The surface this binder covers is a largely hydrophobic patch of helices, edged by loops and a little strand, on a bacterial ribbon-helix-helix domain-containing protein. The binder is a 93-residue helical minibinder.

Target sequence: MDEKVTESATPKKESPCKVIKRSVKIAGHATSVTMERAFWETLERIAAQDGVSVSSQIAAVDGANKGKCSLSAALRVYILMRVR

Starting binder: SSEESFEELKEFLKEYPPEVAEEALKKLEIIKNMGFSEESKIIIMYFIVITTLGQNKDEKGFEEAMERVKNGEYKKASFEEVLEIQKKLDELQ

Backbone model:
């Protein structure tokens, strides 16, 4: 009898360092982005604050990055600059 | 200043395994000596520490470093300049 696990879909603490890969659509093309959970959660909060979707925010960062760094690195940098 | 932030991050890293701390400090020293704005150098220094701790699954250190960025005074860092610093760092590796 396992009472803790089934109440809500997998209710356990998740590491802020857990690397999560998500597929996002940018300009009609699927693009894979990999970031730690803490960065994903922060990006979602920023997008909500700005009134845009996460995909829209990622597309804006991608456009500003212009291939200088990987998209994941550019996103992490962007997120850090927004939280200050 | 970036020198002050370097010393603060060096002190912060003493709480973590030496092999983790040494990796980060090598990169911070390189960044400290670059000819970019102080605020952009400081942000990328925090980026390096945060990603290093995350890659080493040090959850406490990762969260503390994120909080320091949130509470810091790095308002004039340029996103484009920070990306350029990261690009140059990648080229040296």
């Amino acid at each position: 009898m396992d009472e803790k696990v089934t109440e809500s879909a997998t209710p356990k603490k998740e590491s802020p360092c857990k690397v999560i890969k998500r597929s996002v659509k940018i300009a009609g093309h699927a693009t894979s982005v990999t970031m730690e959970r803490a960065f994903w959660e922060t990006l979602e909060r920023i997008a909500a604050q700005d009134g845009v979707s996460v995909s829209s925010q990622i597309a804006a960062v991608d456009g500003a990055n212009k291939g200088k760094c990987s998209l994941s690195a550019a996103l992490r940098v962007y997120i850090l600059m927004r939280v200050r | 200043s970036s020198e002050e932030s370097f010393e603060e991050l060096k002190e912060f890293l003493k709480e973590y395994p030496p092999e983790v701390a040494e990796e980060a400090l090598k990169k911070l020293e390189i960044i400290k000596n670059m000819g970019f704005s102080e605020e952009s150098k400081i942000i990328i220094m925090y980026f390096i520490v945060i990603t290093t701790l995350g890659q080493n699954k040090d959850e406490k250190g990762f969260e503390e470093a994120m909080e320091r960025v949130k509470n810091g005074e790095y308002k004039k860092a340029s996103f484009e300049e920070v990306l350029e610093i990261q690009k140059k760092l990648d080229e040296l590796q």

All structures and binding changes here come from computation on predicted interfaces, not from measurement. Each trial makes substitutions in the parent, meaning the best binder so far.

## Trial 1: position 62

Histidine goes in place of Phe62, which sits on helix 4 against target Pro16, Cys17, Glu36, Ala38 and Phe39. The predicted verdict is a large loss. The variant cannot be placed reliably on the target. A smaller, more polar ring probably suits this mostly nonpolar site poorly.

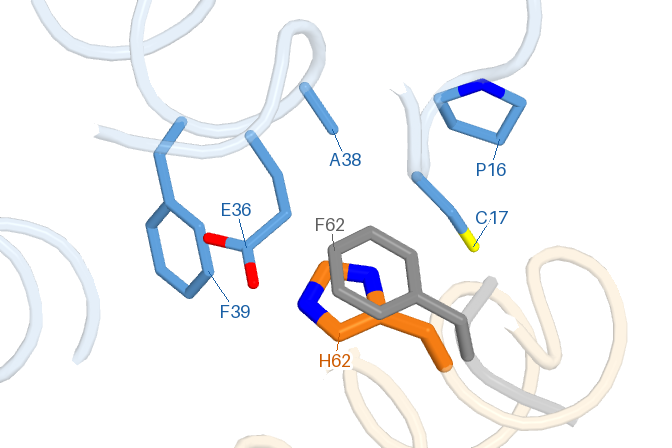
Histidine (orange) in place of Phe62 (gray), overlaid on the parent's pose, with target Pro16, Cys17 and Phe39 (blue). Each close-up shows one of several predicted models, with close polar atoms joined by dashes; the text goes by what most predictions agree on, which may be fewer bonds.

## Trial 2: positions 43, 50 and 62

This trial puts glutamate in place of Ile43, methionine in place of Ile50 and leucine in place of Phe62. Ile43 grazes target Met81, Ile50 meets target Phe39 and Leu80, and Phe62 also reaches that phenylalanine. The variant is dropped, as it is predicted to bind far worse. No dependable complex emerges. Disturbed packing around target Phe39 is plausible, though no single substitution can be blamed.

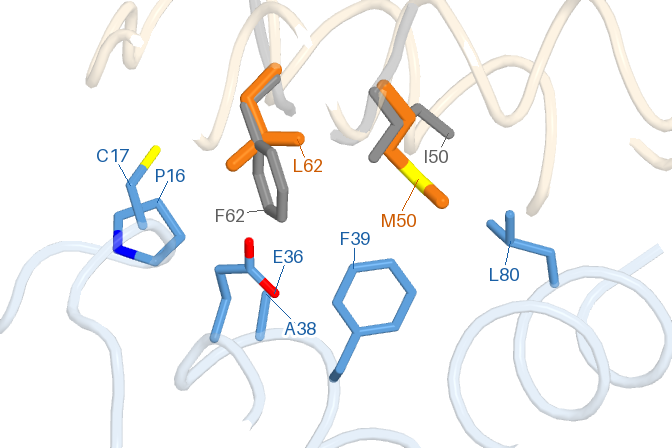
Leucine in place of Phe62 and methionine in place of Ile50, overlaid on the parent's pose near target Pro16, Phe39 and Leu80.

## Trial 3: positions 70, 80 and 84

Glutamine goes in place of Lys70, which touches target Val83, and phenylalanine in place of both Glu80 and Glu84. Glu80 brushes target Lys68, while Glu84 forms a salt bridge with it. The computed effect on binding is a large reduction. The binder's placement becomes uncertain, perhaps partly because both acids near that lysine are gone.

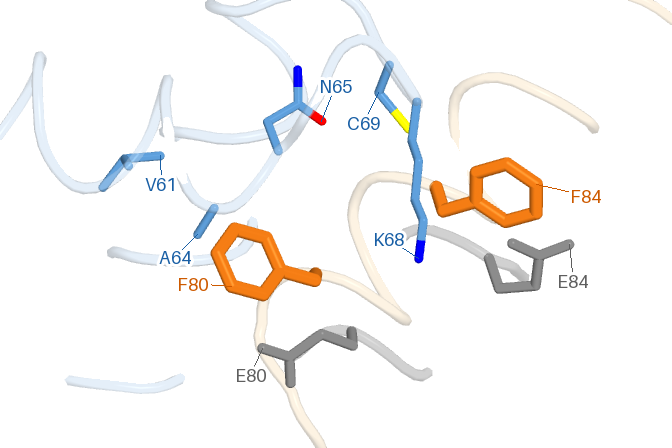
Phenylalanine in place of Glu80 and Glu84, overlaid on the parent's pose near target Asn65 and Lys68.

## Trial 4: position 74

Phenylalanine goes in place of Tyr74, a loop residue in marginal contact with target Arg84. Against the parent, this is predicted to make a better binder, and it is carried forward. Phe74 has no persistent target contact, so the contacts do not explain the gain.

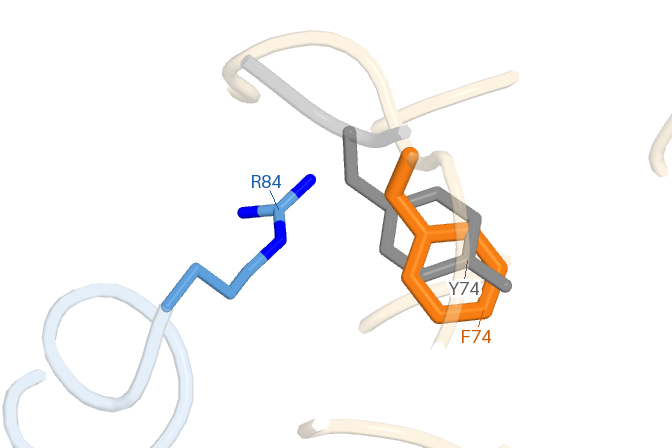
Phenylalanine in place of Tyr74, with target Arg84.

## Trial 5: position 50

Alanine goes in place of Ile50, which rests on target Phe39 and Leu80 from helix 3. The modelled verdict is a loss. Ala50 holds neither contact, and packing shifts nearby: binder Phe47 trades target Val77 for Phe39, and binder Met66 leaves target Leu80. Alanine probably leaves a gap that new contacts with target Arg84 cannot offset.

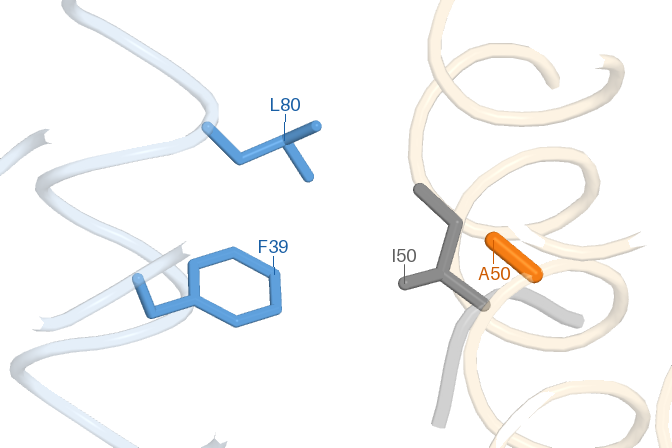
Alanine in place of Ile50, with target Phe39 and Leu80.

## Trial 6: position 77

Serine goes in place of Ala77, a loop residue that just reaches target Met81. This variant is set aside, with much weaker binding predicted. Serine keeps the faint contact, and binder Leu83 gains one with target Val77. Neither accounts for so large a loss.

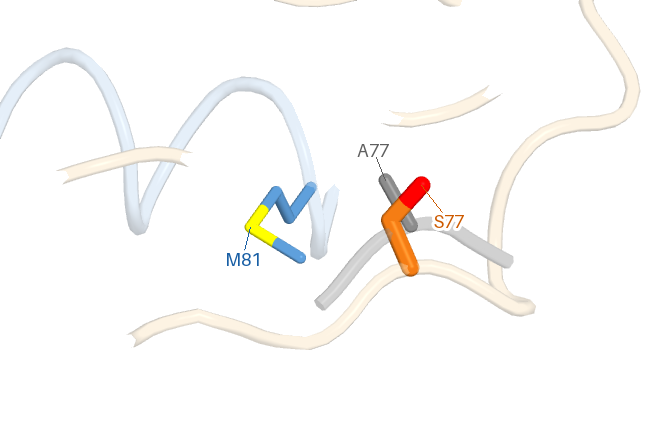
Serine in place of Ala77, with target Met81.

## Trial 7: positions 47, 84 and 86

The substitutions are tyrosine in place of Phe47, aspartate in place of Glu84 and glutamate in place of Gln86. Phe47 lies against target Arg76, Val77 and Leu80, Glu84 pairs with target Lys68, and Gln86 touches target Cys69. The predicted effect on binding is a large improvement, and all three enter the parent.

The new residues keep the same partners, salt bridge included, and binder Leu83 picks up target Val77. Preserving the ring and the acid may allow a finer fit, but the credit cannot be divided among the three.

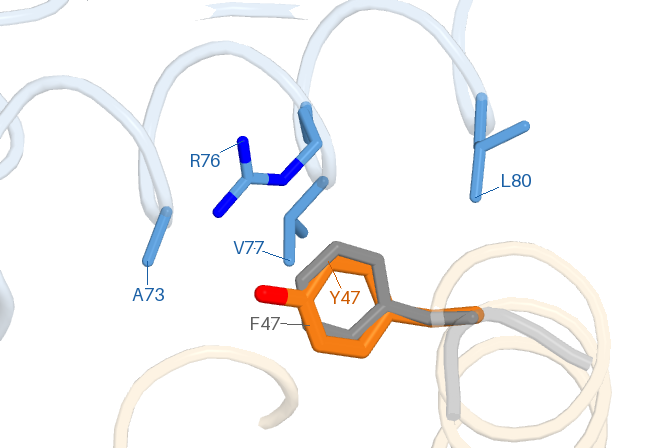
Tyrosine in place of Phe47, with target Ala73, Arg76, Val77 and Leu80.

## Trial 8: positions 59, 70 and 86

Asparagine goes in place of Glu59, valine in place of Lys70 and aspartate in place of Glu86. Glu59 hydrogen-bonds to target Ser15, and Glu86 touches target Cys69. Lys70 lies near the target's like-charged Arg45, touches its Val83 and makes a backbone hydrogen bond to its Arg84. The set is predicted to leave a much poorer binder. No reliable arrangement is found. All three side chains are shorter and may fall short of their partners.

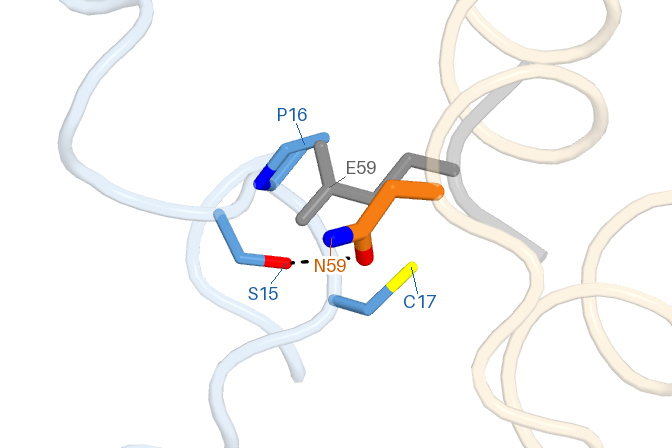
Asparagine in place of Glu59, with target Ser15, Pro16 and Cys17.

## Trial 9: position 78

Glutamine goes in place of Ser78, a loop residue that skims target Met81. The computed verdict is roughly neutral, and the parent stays. Glutamine makes the same slight contact, suggesting that neither side chain contributes much.

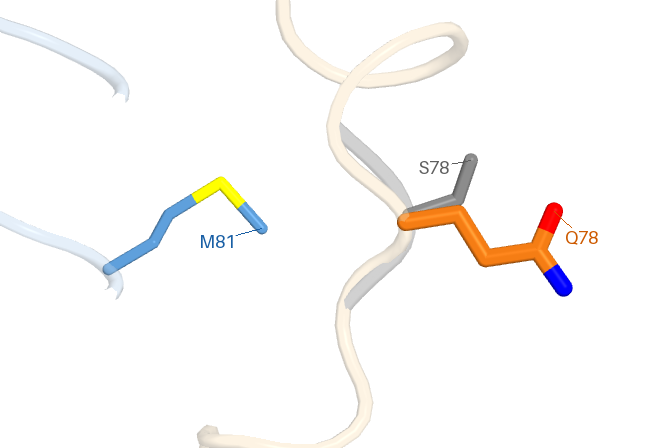
Glutamine in place of Ser78, with target Met81.

## Trial 10: position 69

Threonine goes in place of Val69, on helix 4 against target Leu80 and Val83. The variant is dropped, since it is expected to bind far worse. Threonine keeps both contacts, but binder Ile43 and Met66 lose target Leu80, and binder Lys70 loses its backbone hydrogen bond to target Arg84. Valine and threonine are similar in shape, so the likely cost is a hydroxyl inside a hydrophobic cluster.

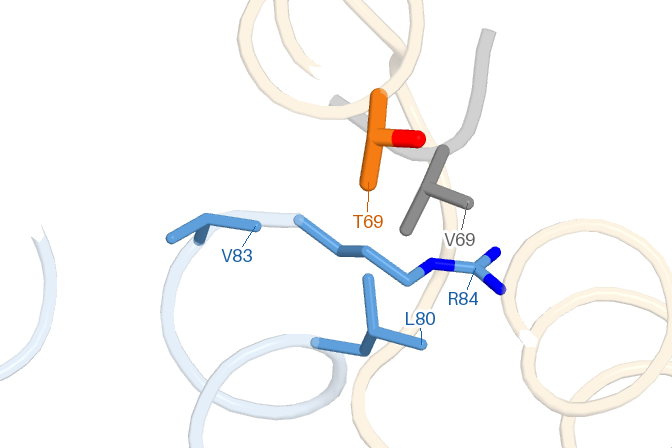
Threonine in place of Val69, with target Leu80, Val83 and Arg84.

## Trial 11: position 44

Lysine goes in place of Ile44, a helix 3 residue in light contact with target Val77. Judged against the parent, the predicted effect is an improvement, and lysine is kept. It has no lasting target contact, while binder Ile43 loses target Leu80 and binder Val82 loses target Met81. These changes leave the gain unexplained.

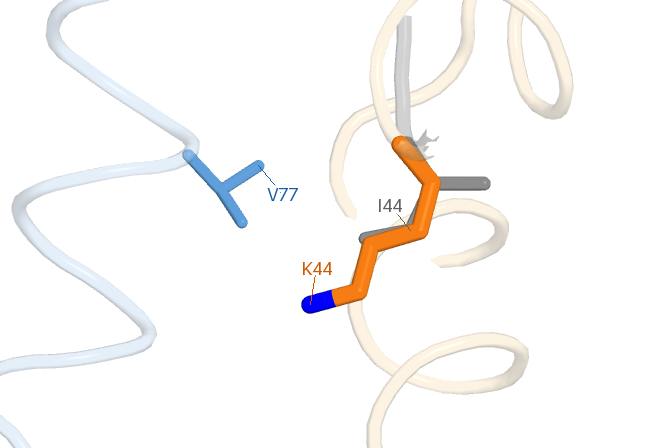
Lysine in place of Ile44, with target Val77.

## Trial 12: position 59

Lysine goes in place of Glu59, which hydrogen-bonds to the target's Ser15 and lies along its Pro16 and Cys17. This is predicted to give a far poorer binder than the parent. Its position on the target is unresolved. Reversing the charge removes a hydrogen-bond acceptor, which may release this end of helix 4.

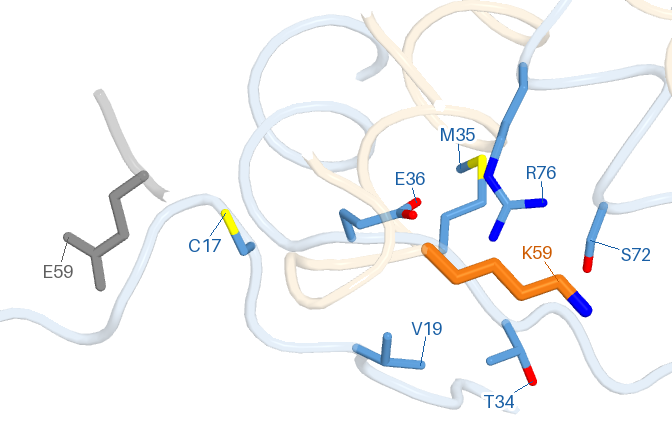
Lysine in place of Glu59, overlaid on the parent's pose, with target Cys17, Glu36 and Arg76.

## Trial 13: positions 50, 62 and 83

Valine goes in place of Ile50, lysine in place of Phe62 and glutamine in place of Leu83. Ile50 and Phe62 share target Phe39, while Leu83, on helix 5, meets target Asn65, Cys69, Ala74 and Val77. The predicted verdict is a heavy loss. The model settles on no clear complex, possibly because polar groups enter two hydrophobic sites at once.

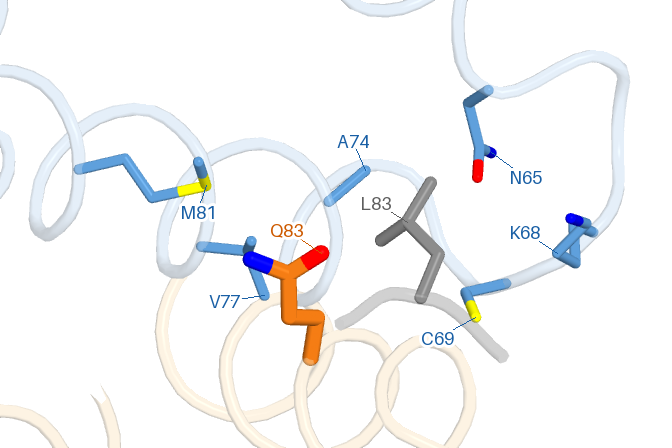
Glutamine in place of Leu83, overlaid on the parent's pose near target Asn65, Cys69, Ala74 and Val77.

## Trial 14: positions 59, 62 and 79

This trial puts asparagine in place of Glu59, glycine in place of Phe62 and leucine in place of Phe79. Glu59 and Phe62 both touch target Pro16 and Cys17, and Phe79 contacts target Ala64, Ala74, Val77, Tyr78 and Met81. The variant is discarded, with far worse binding computed. It has no trustworthy pose. Glycine removes a ring and may loosen helix 4, though its share of the loss is unknown.

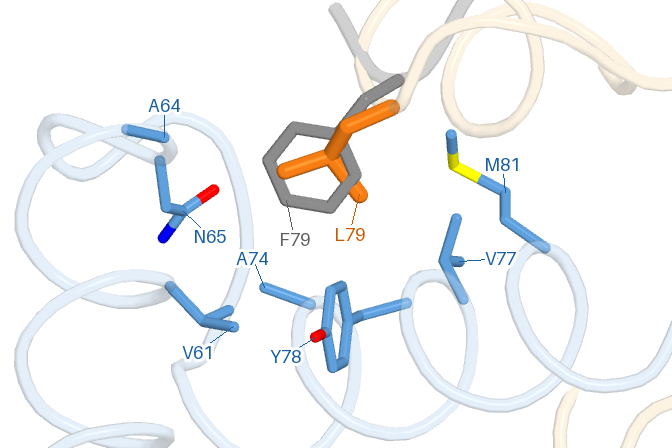
Leucine in place of Phe79, with target Ala64, Val77, Tyr78 and Met81.

## Trial 15: position 70

Phenylalanine goes in place of Lys70, which leans on target Val83. The modelled effect on binding is a steep reduction. The new contacts cannot be read with confidence. A rigid ring may fit this edge of the interface less easily than a flexible, charged chain.

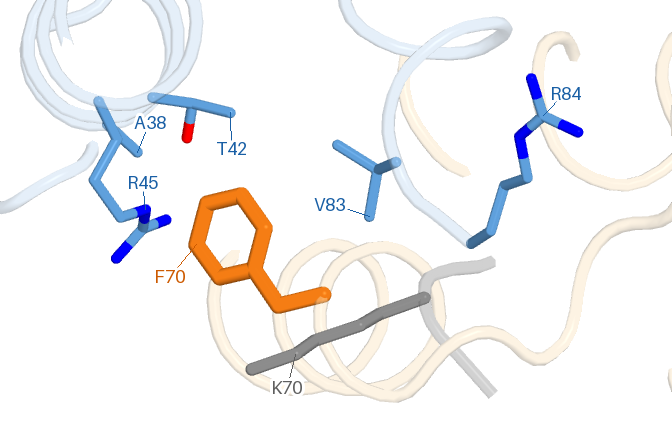
Phenylalanine in place of Lys70, with target Thr42, Arg45 and Val83.

## Trial 16: positions 63, 79 and 83

Asparagine goes in place of Glu63, tyrosine in place of Phe79 and threonine in place of Leu83. Glu63 touches target Pro16, while Phe79 and Leu83 both cover target Ala74 and Val77. Together the substitutions are predicted to make a much poorer binder. Its placement is again uncertain. New hydroxyls on the nonpolar face of helix 5 could be responsible, but none of the three is tested alone.

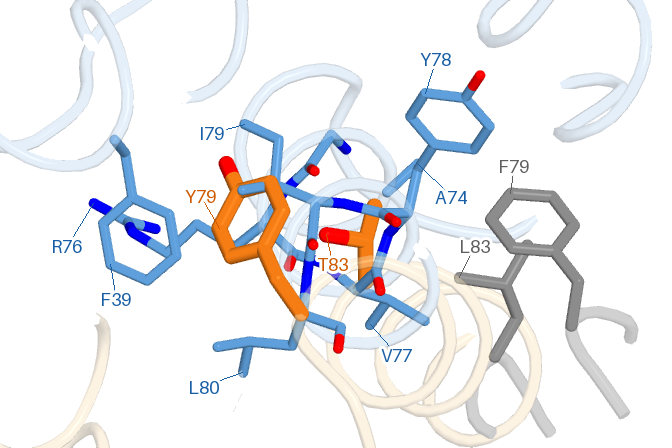
Tyrosine in place of Phe79 and threonine in place of Leu83, overlaid on the parent's pose, with target Ala74, Val77 and Tyr78.

## The resulting design

The best design comes from trial 11 and is predicted to bind far better than the start. It carries Lys44, Tyr47, Phe74, Asp84 and Glu86.

Final binder: SSEESFEELKEFLKEYPPEVAEEALKKLEIIKNMGFSEESKIIKMYYIVITTLGQNKDEKGFEEAMERVKNGEFKKASFEEVLDIEKKLDELQ

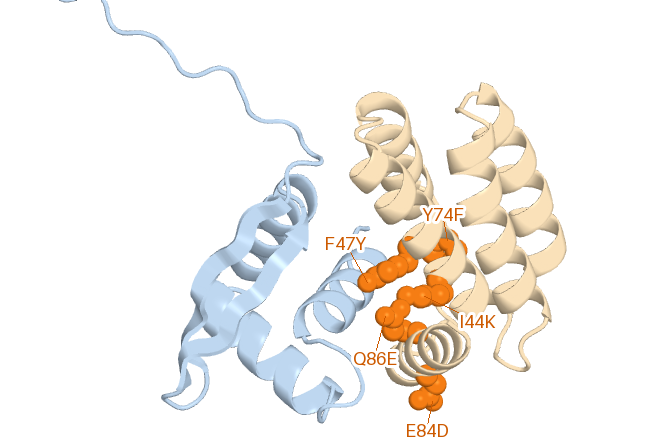
The whole final complex, with the target pale blue, the binder pale orange and side chains that differ from the start as orange spheres.

## What this target wants

The predictions favor hydrophobic cover over target Phe39, Val77 and Leu80 and their neighbours. The binder supplies rings at 47, 62 and 79 and nonpolar chains at 50, 66, 69, 82 and 83. Single substitutions support Ile50, Phe62 and Val69, whereas the case for Phe79 and Leu83 rests on contacts and combined changes.

Around that core, the predictions favor binder Glu59 beside target Ser15, an acid at 84 facing target Lys68, and lysine at 70. They also prefer binder Lys44, Phe74 and Ala77, although these touch the target little or not at all. They argue against smaller or more polar side chains at 50, 62 and 69, lysine at 59, phenylalanine at 70 and serine at 77.